# Editing a minibinder against a condensin subunit

The target is the condensin complex subunit 1 C-terminal domain-containing protein from Salmoninae, possibly just one domain of it.

Target sequence: MYACGAHDLGLNFINELIVRFCHCPKWVGRQAFAFICQAIVEEDCMPMDQFAQHLLPSLLSLSSDPVANVRVLVAKALRQSVMEKAYFKEPGSAYSDELEETVMALQADKDRDSHGISSDA

Starting binder sequence: MEERREERRRELEKYMRMIVRIVKPIYRALAKAYKEADGLSPEEKKEQSEDYEKAFNGIQKELDEISEELDKLFKEQ

Backbone model:
Amino acid sequence: MYACGAHDLGLNFINELIVRFCHCPKWVGRQAFAFICQAIVEEDCMPMDQFAQHLLPSLLSLSSDPVANVRVLVAKALRQSVMEKAYFKEPGSAYSDELEETVMALQADKDRDSHGISSDA
Amino acid sequence: MEERREERRRELEKYMRMIVRIVKPIYRALAKAYKEADGLSPEEKKEQSEDYEKAFNGIQKELDEISEELDKLFKEQ
Repeated sequence: MYACGAHDLGLNFINELIVRFCHCPKWVGRQAFAFICQAIVEEDCMPMDQFAQHLLPSLLSLSSDPVANVRVLVAKALRQSVMEKAYFKEPGSAYSDELEETVMALQADKDRDSHGISSDA
Repeated sequence: MEERREERRRELEKYMRMIVRIVKPIYRALAKAYKEADGLSPEEKKEQSEDYEKAFNGIQKELDEISEELDKLFKEQ
């Protein structure tokens, strides 16, 4: 048997985080996903290559969330935690360029003031 | 073949330890999310708390099983 049992357990666990929080129909669950990612990164609990592969795409998907509170926290998590890691600061990294573009788009997001609450009430 | 199994065992151990390590950060993150979610009614705050507690309790049970597997890997029985 091709045995990756703990790898499968870990992927199931990560997927449960994504399903329960990132894809939560309630915005407070989606915001919690951003807090979880921030904490994982700040506590150095996961190798950054694993974070980038398994959690970061979902975190970035929330940068366009209809609720401004979610988008604000995604921007904070990226700027204050994710982008501070050496892994994401490496010269020529596609991640560093994509992250900077995402944060810049979030900072320029003028729709958050007019639309951030009404669609998810 | 034995070397590949041994490398996979080390990888397994490393990965399981990573998963166990994220429990406290998750708990702290949920507490912070609860405190920082503004604009919720008292009933919405209660629902948020109950949903977070259920999610954490489920995660905790799965992580207890993983922690037991790690302990077996370090015991010589």

Every structure and outcome here comes from computation, and none has been measured.

## Variant 1: positions 21 and 37

The binder's edits are R to M at position 21 and A to L at position 37. R21 hydrogen-bonds to the backbone of target D44, while A37 grazes target W27, V28 and Q31.

If these edits are built in, the target is predicted to find the binder a far looser partner. No reliable complex emerges. Methionine cannot replace arginine's hydrogen bond and leucine may crowd its neighbors, so either could be responsible.

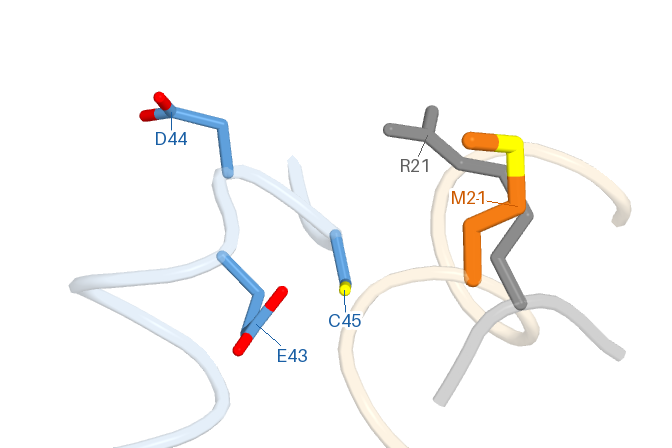
R to M at position 21 near target E43, D44 and C45, laid onto the earlier pose, with the old side chain gray, the new one orange and target residues blue. The close-ups each come from a single predicted structure, whose polar contacts are dashed; a bond that most other predictions lack is treated as absent in the text.

## Variant 2: positions 8, 19, 30 and 62

The edits are R to E at position 8, I to H at 19, L to A at 30 and E to Q at 62. R8 hydrogen-bonds to the backbone of target A3. I19 rests on target F13, which E62 only brushes, and L30 meets target F21.

Against the starting design, this is predicted to be a much poorer binder, with an uncertain placement. Making one phenylalanine's partner polar while shrinking the other's plausibly costs hydrophobic contact.

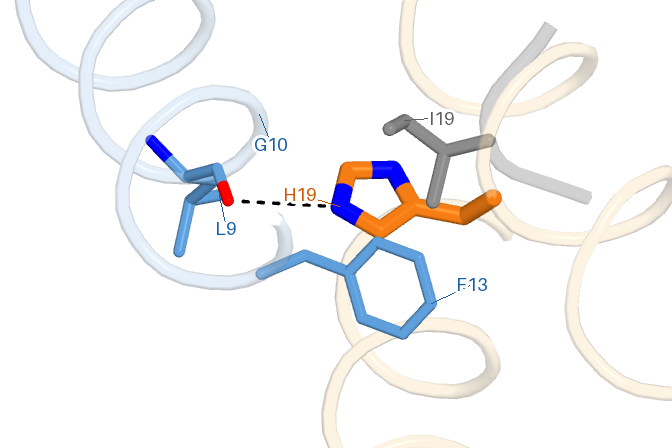
I to H at position 19, with target L9, G10 and F13.

## Variant 3: positions 19 and 62

Here the edits are I to V at position 19 and E to K at 62. I19 sits against target F13, and E62 skims it.

Relative to the starting design, the pair makes the modelled interaction stronger, and both edits carry forward. V19 keeps the F13 contact, while K62 lies against target N12 and E16. Elsewhere, binder Y15 gains a hydrogen bond to target H7, I59 reaches E16 and L70 reaches A6. Lysine should suit acidic E16 better than glutamate does, though valine may also contribute.

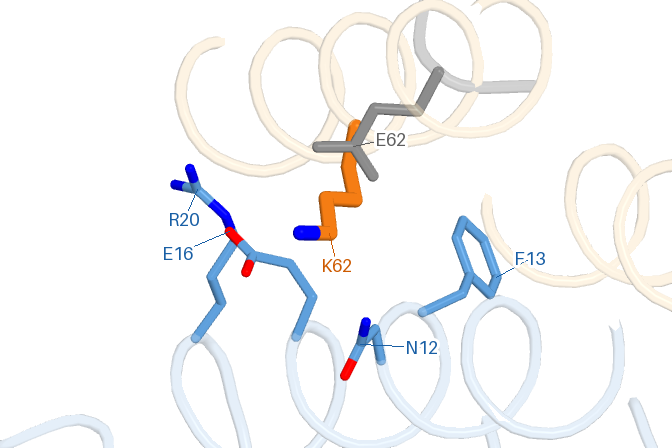
E to K at position 62, with target N12, F13, E16 and R20.

## Variant 4: positions 15, 26, 30 and 52

The edits are Y to H at position 15, I to F at 26, L to G at 30 and Y to F at 52. On the target, Y15 touches A6 and hydrogen-bonds to H7, I26 nestles among F13, L17 and I36, and L30 meets F21. Y52 contacts V28 and A32 and hydrogen-bonds to V28's backbone.

Introducing this set is expected to lower binding sharply, and no dependable structure forms. Phenylalanine may overfill the space at 26, while glycine strips away a hydrophobic side chain and tends to destabilize helices.

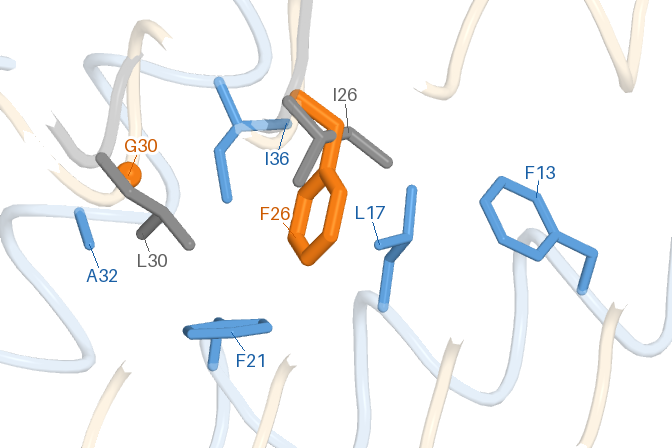
I to F at position 26 and L to G at 30, with target F13, L17, F21, A32 and I36.

## Variant 5: positions 30 and 69

The edits are L to A at position 30 and E to Q at 69. L30 leans on target F21, and E69 on target L9.

Here is the call: predicted binding is far down, and the binder's position is unresolved. Glutamine preserves glutamate's size, so the likelier culprit is alanine falling short of F21.

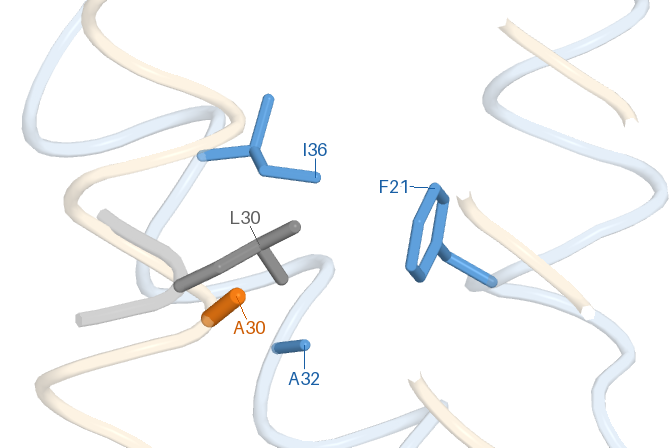
L to A at position 30, with target F21, A32 and I36.

## Variant 6: positions 18 and 77

This variant changes M to H at position 18 and Q to V at 77. M18 touches target M46, while the terminal Q77 has no consistent partner.

With these edits, the target is predicted to hold the binder much more loosely, in no clear arrangement. Rigid, polar histidine probably matches M46 less well than flexible methionine does.

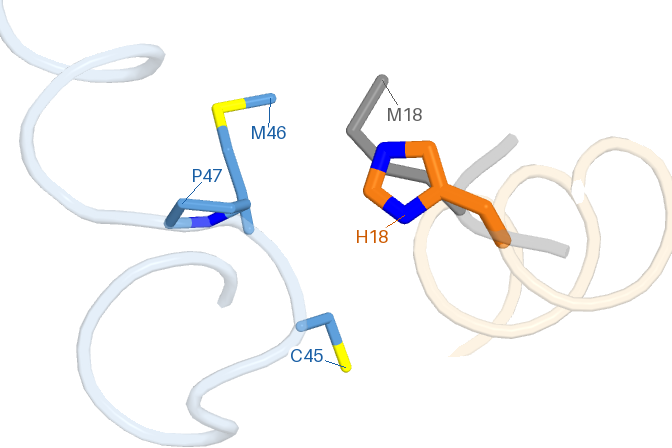
M to H at position 18, with target C45, M46 and P47.

## Variant 7: positions 21 and 58

The edits are R to Y at position 21 and G to S at 58. R21 donates a hydrogen bond to the backbone of target D44, and G58 lightly touches target R20.

Against the best design so far, the computed result is a far poorer binder. Y21 only grazes target C45, although S58 hydrogen-bonds to target E16. Binder I59 loses target R20, K62 loses N12 and L70 loses A6. The new bond apparently cannot offset these losses, and arginine may better suit the acidic surroundings of D44.

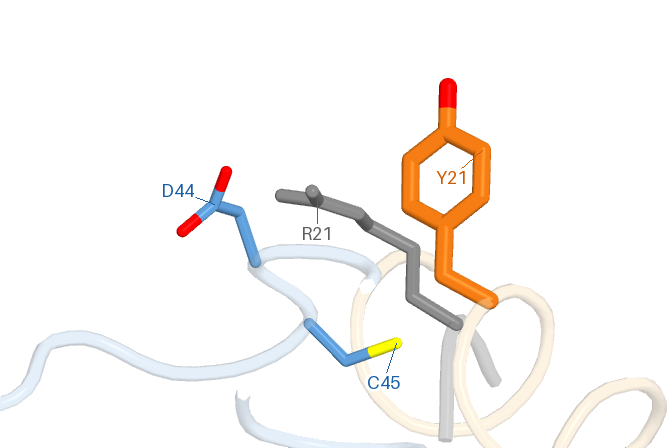
R to Y at position 21, with target D44 and C45.

## Variant 8: positions 59 and 76

The edits are I to N at position 59 and E to L at 76. I59 is surrounded by target F13, E16, L17, R20 and F21, while E76 makes no lasting contact.

Relative to the best design so far, the predicted interaction is much weaker, with no trustworthy complex. Burying asparagine's amide beside the target's phenylalanines is the probable cost.

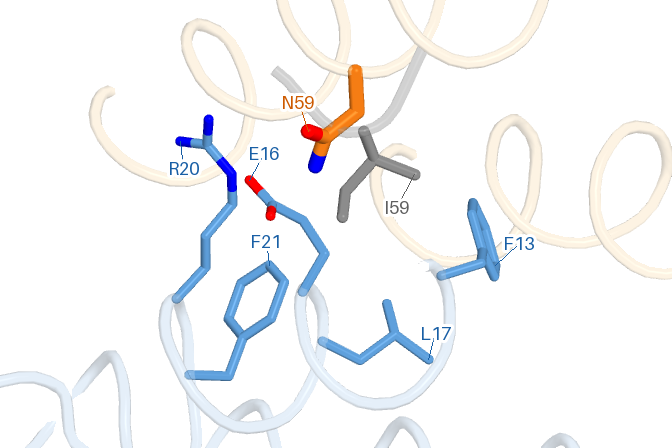
I to N at position 59, laid onto the earlier pose, with target F13, E16, L17, R20 and F21.

## Variant 9: positions 8, 21, 30 and 48

The edits are R to E at position 8, R to S at 21, L to F at 30 and Q to V at 48. R8 now lacks a regular partner. R21 bonds to the backbone of target D44, L30 touches target F21, and Q48 touches target V28.

Introducing them is expected to cut binding steeply, leaving the docking uncertain. Position 30 has now fared badly with both smaller and larger residues, suggesting a close fit for leucine, though always alongside other edits.

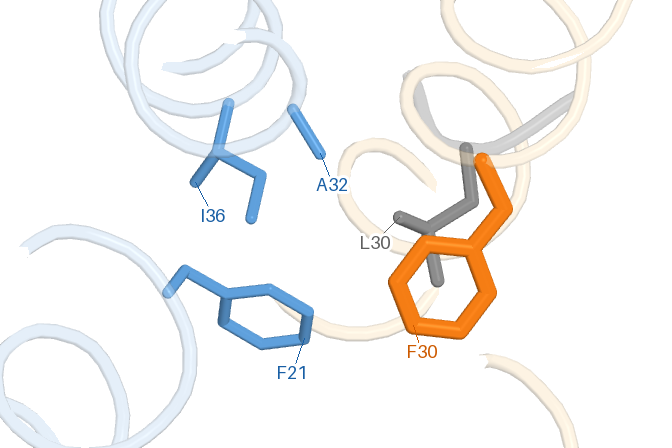
L to F at position 30, with target F21, A32 and I36.

## Variant 10: positions 32 and 48

The edits are K to F at position 32 and Q to L at 48. K32 lies along target F35, and Q48 against target V28.

The call for this pair is that computed binding is far down, without a convincing complex. Both edits put hydrophobic residues beside hydrophobic partners, so the contacts do not explain the result.

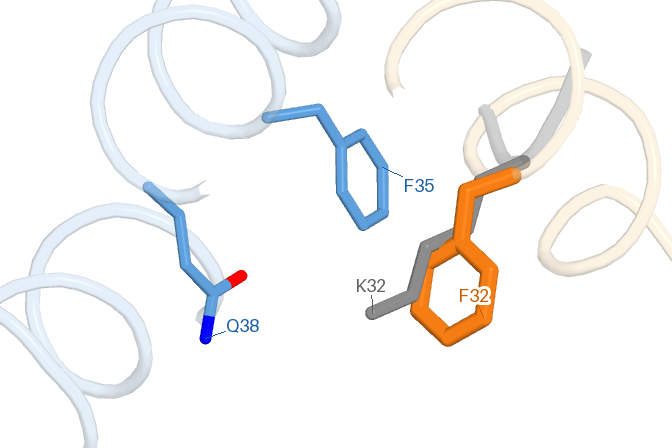
K to F at position 32, with target F35 and Q38.

## Variant 11: positions 15 and 26

This variant changes Y to T at position 15 and I to T at 26. Y15 contacts target A6 and H7, hydrogen-bonding to the latter. I26 fits among target F13, L17 and I36.

If both threonines go in, the target is predicted to find a far looser partner, and the model cannot place it reliably. A hydroxyl in the greasy site around position 26 is a plausible cause, though the edits are not separated.

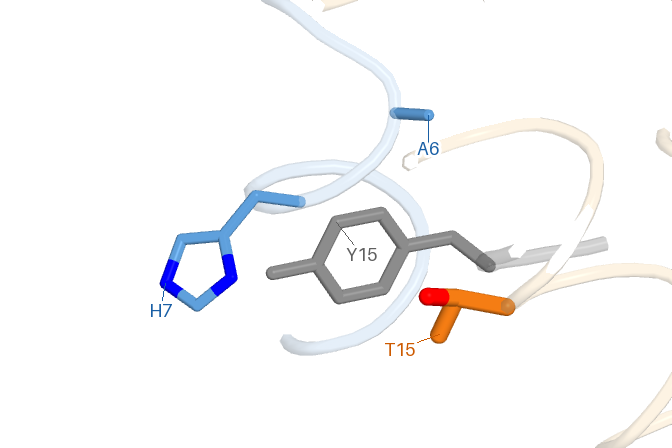
Y to T at position 15, laid onto the earlier pose, with target A6 and H7.

## Variant 12: positions 8, 38, 52 and 73

The edits are R to M at position 8, D to N at 38, Y to L at 52 and L to M at 73. Neither R8 nor D38 consistently reaches the target. Y52 covers target V28 and A32 and bonds to V28's backbone, while L73 touches target Y2.

Against the best design so far, this is modelled as a much poorer binder. M8 and N38 remain unengaged, M73 meets target G5 and A6, and L52 merely brushes target F21, V28 and G29. Binder Q48 picks up target K26 and a hydrogen bond to V28's backbone, and L63 meets F13. These gains may not make up for losing tyrosine's broad ring and hydroxyl.

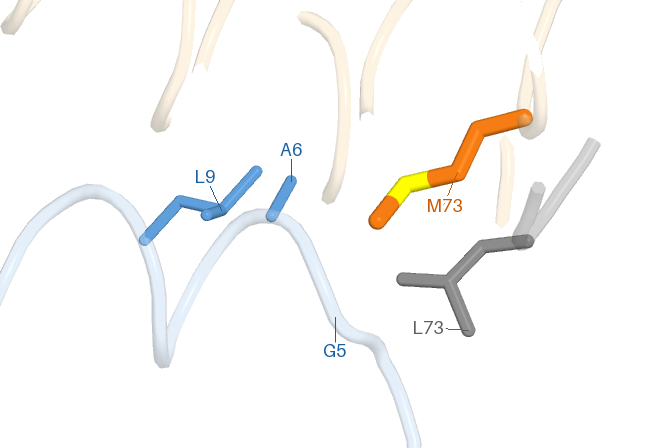
L to M at position 73, with the old binder laid onto the new pose beside target G5, A6 and L9.

## Variant 13: positions 29 and 37

The edits are A to L at position 29 and A to I at 37. A29 sits against target F35 and I36, and A37 skims target Q31.

Relative to the best design so far, the predicted interaction is far weaker, with no well-defined bound structure. The alanines probably allow a close approach that bulkier side chains obstruct.

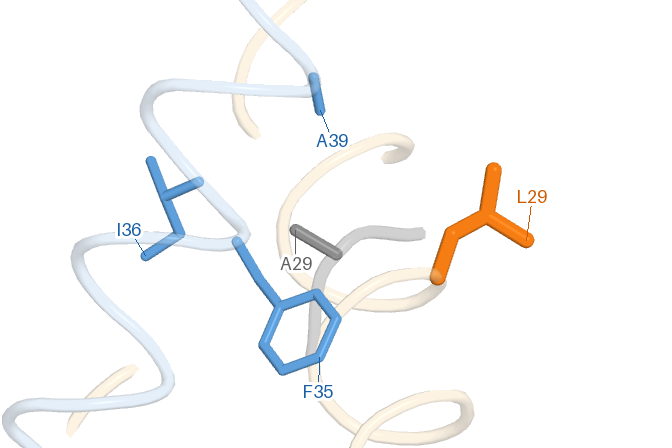
A to L at position 29, laid onto the earlier pose, with target F35, I36 and A39.

## Variant 14: positions 25 and 51

The edits are P to A at position 25 and D to I at 51. P25, within the binder's first helix, touches target A39, E43 and C45. D51 forms a salt bridge with target K26.

Introducing the pair is predicted to raise binding greatly, and both edits carry forward. A25 keeps only A39, while I51 rests against K26. Binder Y15 leaves target H7 for L9 and G10, hydrogen-bonding to G10's backbone, and I26 loses target F13. Alanine may regularize the helix by restoring the backbone hydrogen bond that proline lacks, while isoleucine may suit lysine's hydrocarbon stem. Either could drive the gain.

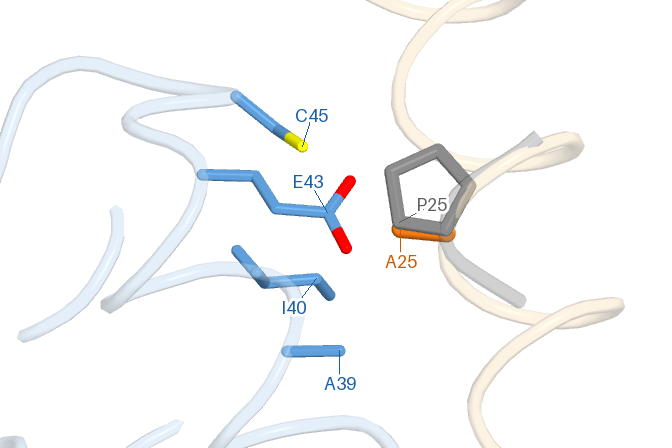
P to A at position 25, with target A39, I40, E43 and C45.

## Variant 15: positions 26 and 33

The edits are I to G at position 26 and A to S at 33. I26 now contacts target L17, F21 and I36, and A33 faces target F35.

Here the call is that modelled binding is far down, with no credible placement. Glycine likely leaves a hydrophobic cavity, and serine adds polarity beside an aromatic ring.

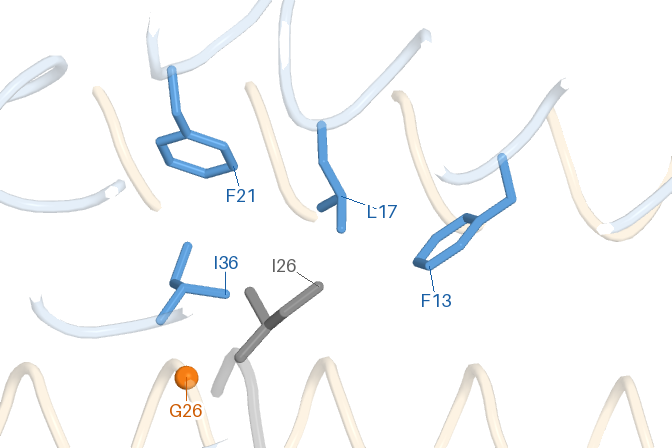
I to G at position 26, with target F13, L17, F21 and I36.

## Variant 16: positions 15, 40, 58 and 59

The edits are Y to T at position 15, L to W at 40, G to P at 58 and I to V at 59. On the target, Y15 touches A6, L9 and G10 and bonds to G10's backbone, and L40 touches W27. G58 grazes E16 and R20, while I59 contacts F13, E16, L17, R20 and F21.

With these edits, the target is predicted to find a tighter partner, and all of them carry forward. W40 spans target W27, V28 and I117, and P58 settles against E16 and R20. V59 retains F13, E16 and R20, while T15 only brushes A6 and G10.

Elsewhere, binder R8 bonds to the backbone of target C4, E44 reaches I117 and A55 reaches R20. I26 loses F21, and the hydrogen bonds from Y52 to V28 and from K62 to N12 disappear. The added surface of tryptophan and proline may outweigh these losses. Threonine at 15 is tolerated here, which points toward position 26 as the trouble in variant 11.

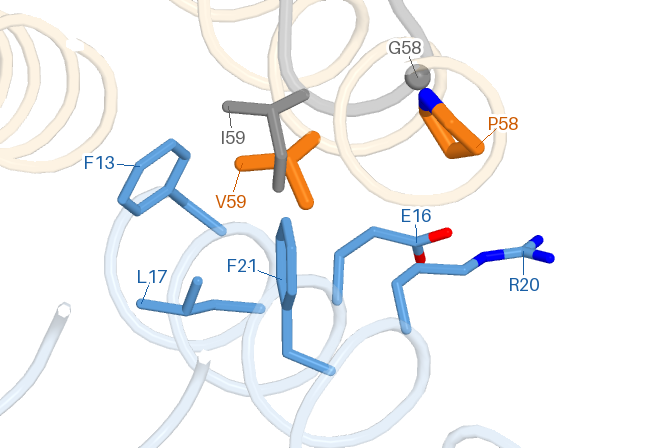
I to V at position 59 and G to P at 58, with target F13, E16, L17, R20 and F21.

## Variant 17: positions 63 and 66

The edits are L to A at position 63 and I to T at 66. L63 skims target F13, and I66 rests on target L9.

Against the best design so far, the binder is predicted to be about unchanged, so neither edit is kept. A63 contacts F13 and T66 retains L9. Binder T15, M18 and V59 gain target A6, I14 and F21 respectively, while R8 loses its bond to C4 and P58 loses E16. Small adjustments seem to absorb the shorter side chains.

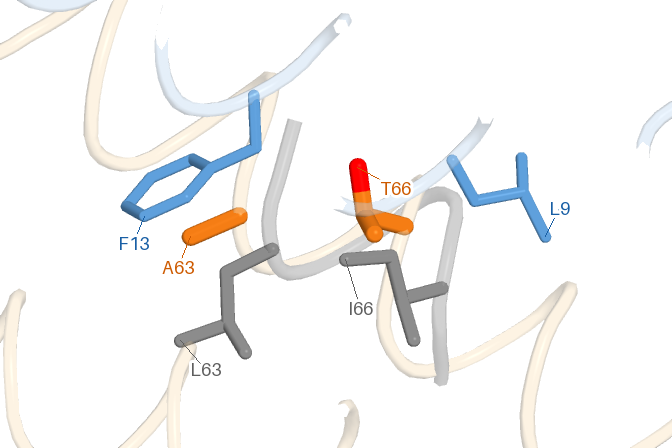
I to T at position 66 and L to A at 63, with target L9 and F13.

## What this target wants

The overall best is variant 16, which also carries the edits of variants 3 and 14. It is predicted to bind far better than the start, with a confidently modelled interface.

Final binder sequence: MEERREERRRELEKTMRMVVRIVKAIYRALAKAYKEADGWSPEEKKEQSEIYEKAFNPVQKKLDEISEELDKLFKEQ

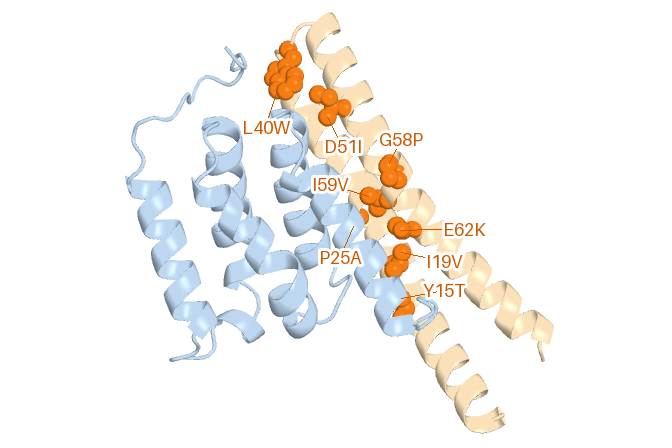
The final complex, with the target pale blue, the binder pale orange and side chains that differ from the start shown as orange spheres.

The predictions favor a closely fitted hydrophobic center, though every edit was tested alongside others. Binder V19, I22, V23 and V59 gather around target F13, I26 meets L17 and I36, and L30 meets F21. Medium aliphatic side chains suit these sites, with valine accepted at 19 and 59. Small alanines at binder positions 25, 29 and 33 lie close against target F35, I36 and A39.

Around that center, the favored binder has methionine at 18 for target M46, tryptophan at 40 for W27, V28 and I117, isoleucine at 51 for K26, tyrosine at 52 for V28 and A32, and proline at 58 for E16 and R20. Charge complements the rim: binder R28, E36 and E47 form salt bridges with target E43, K76 and K26, and K62 lies beside E16. Positions 15, 63 and 66 appear more forgiving.

The predictions argue against polar residues at binder positions 18, 19, 26 and 59, shrinking or enlarging 26 and 30, and adding bulk at 29 and 37. They also favor keeping R21, K32, Q48 and Y52, since even hydrophobic replacements there appear only in variants with much weaker computed binding.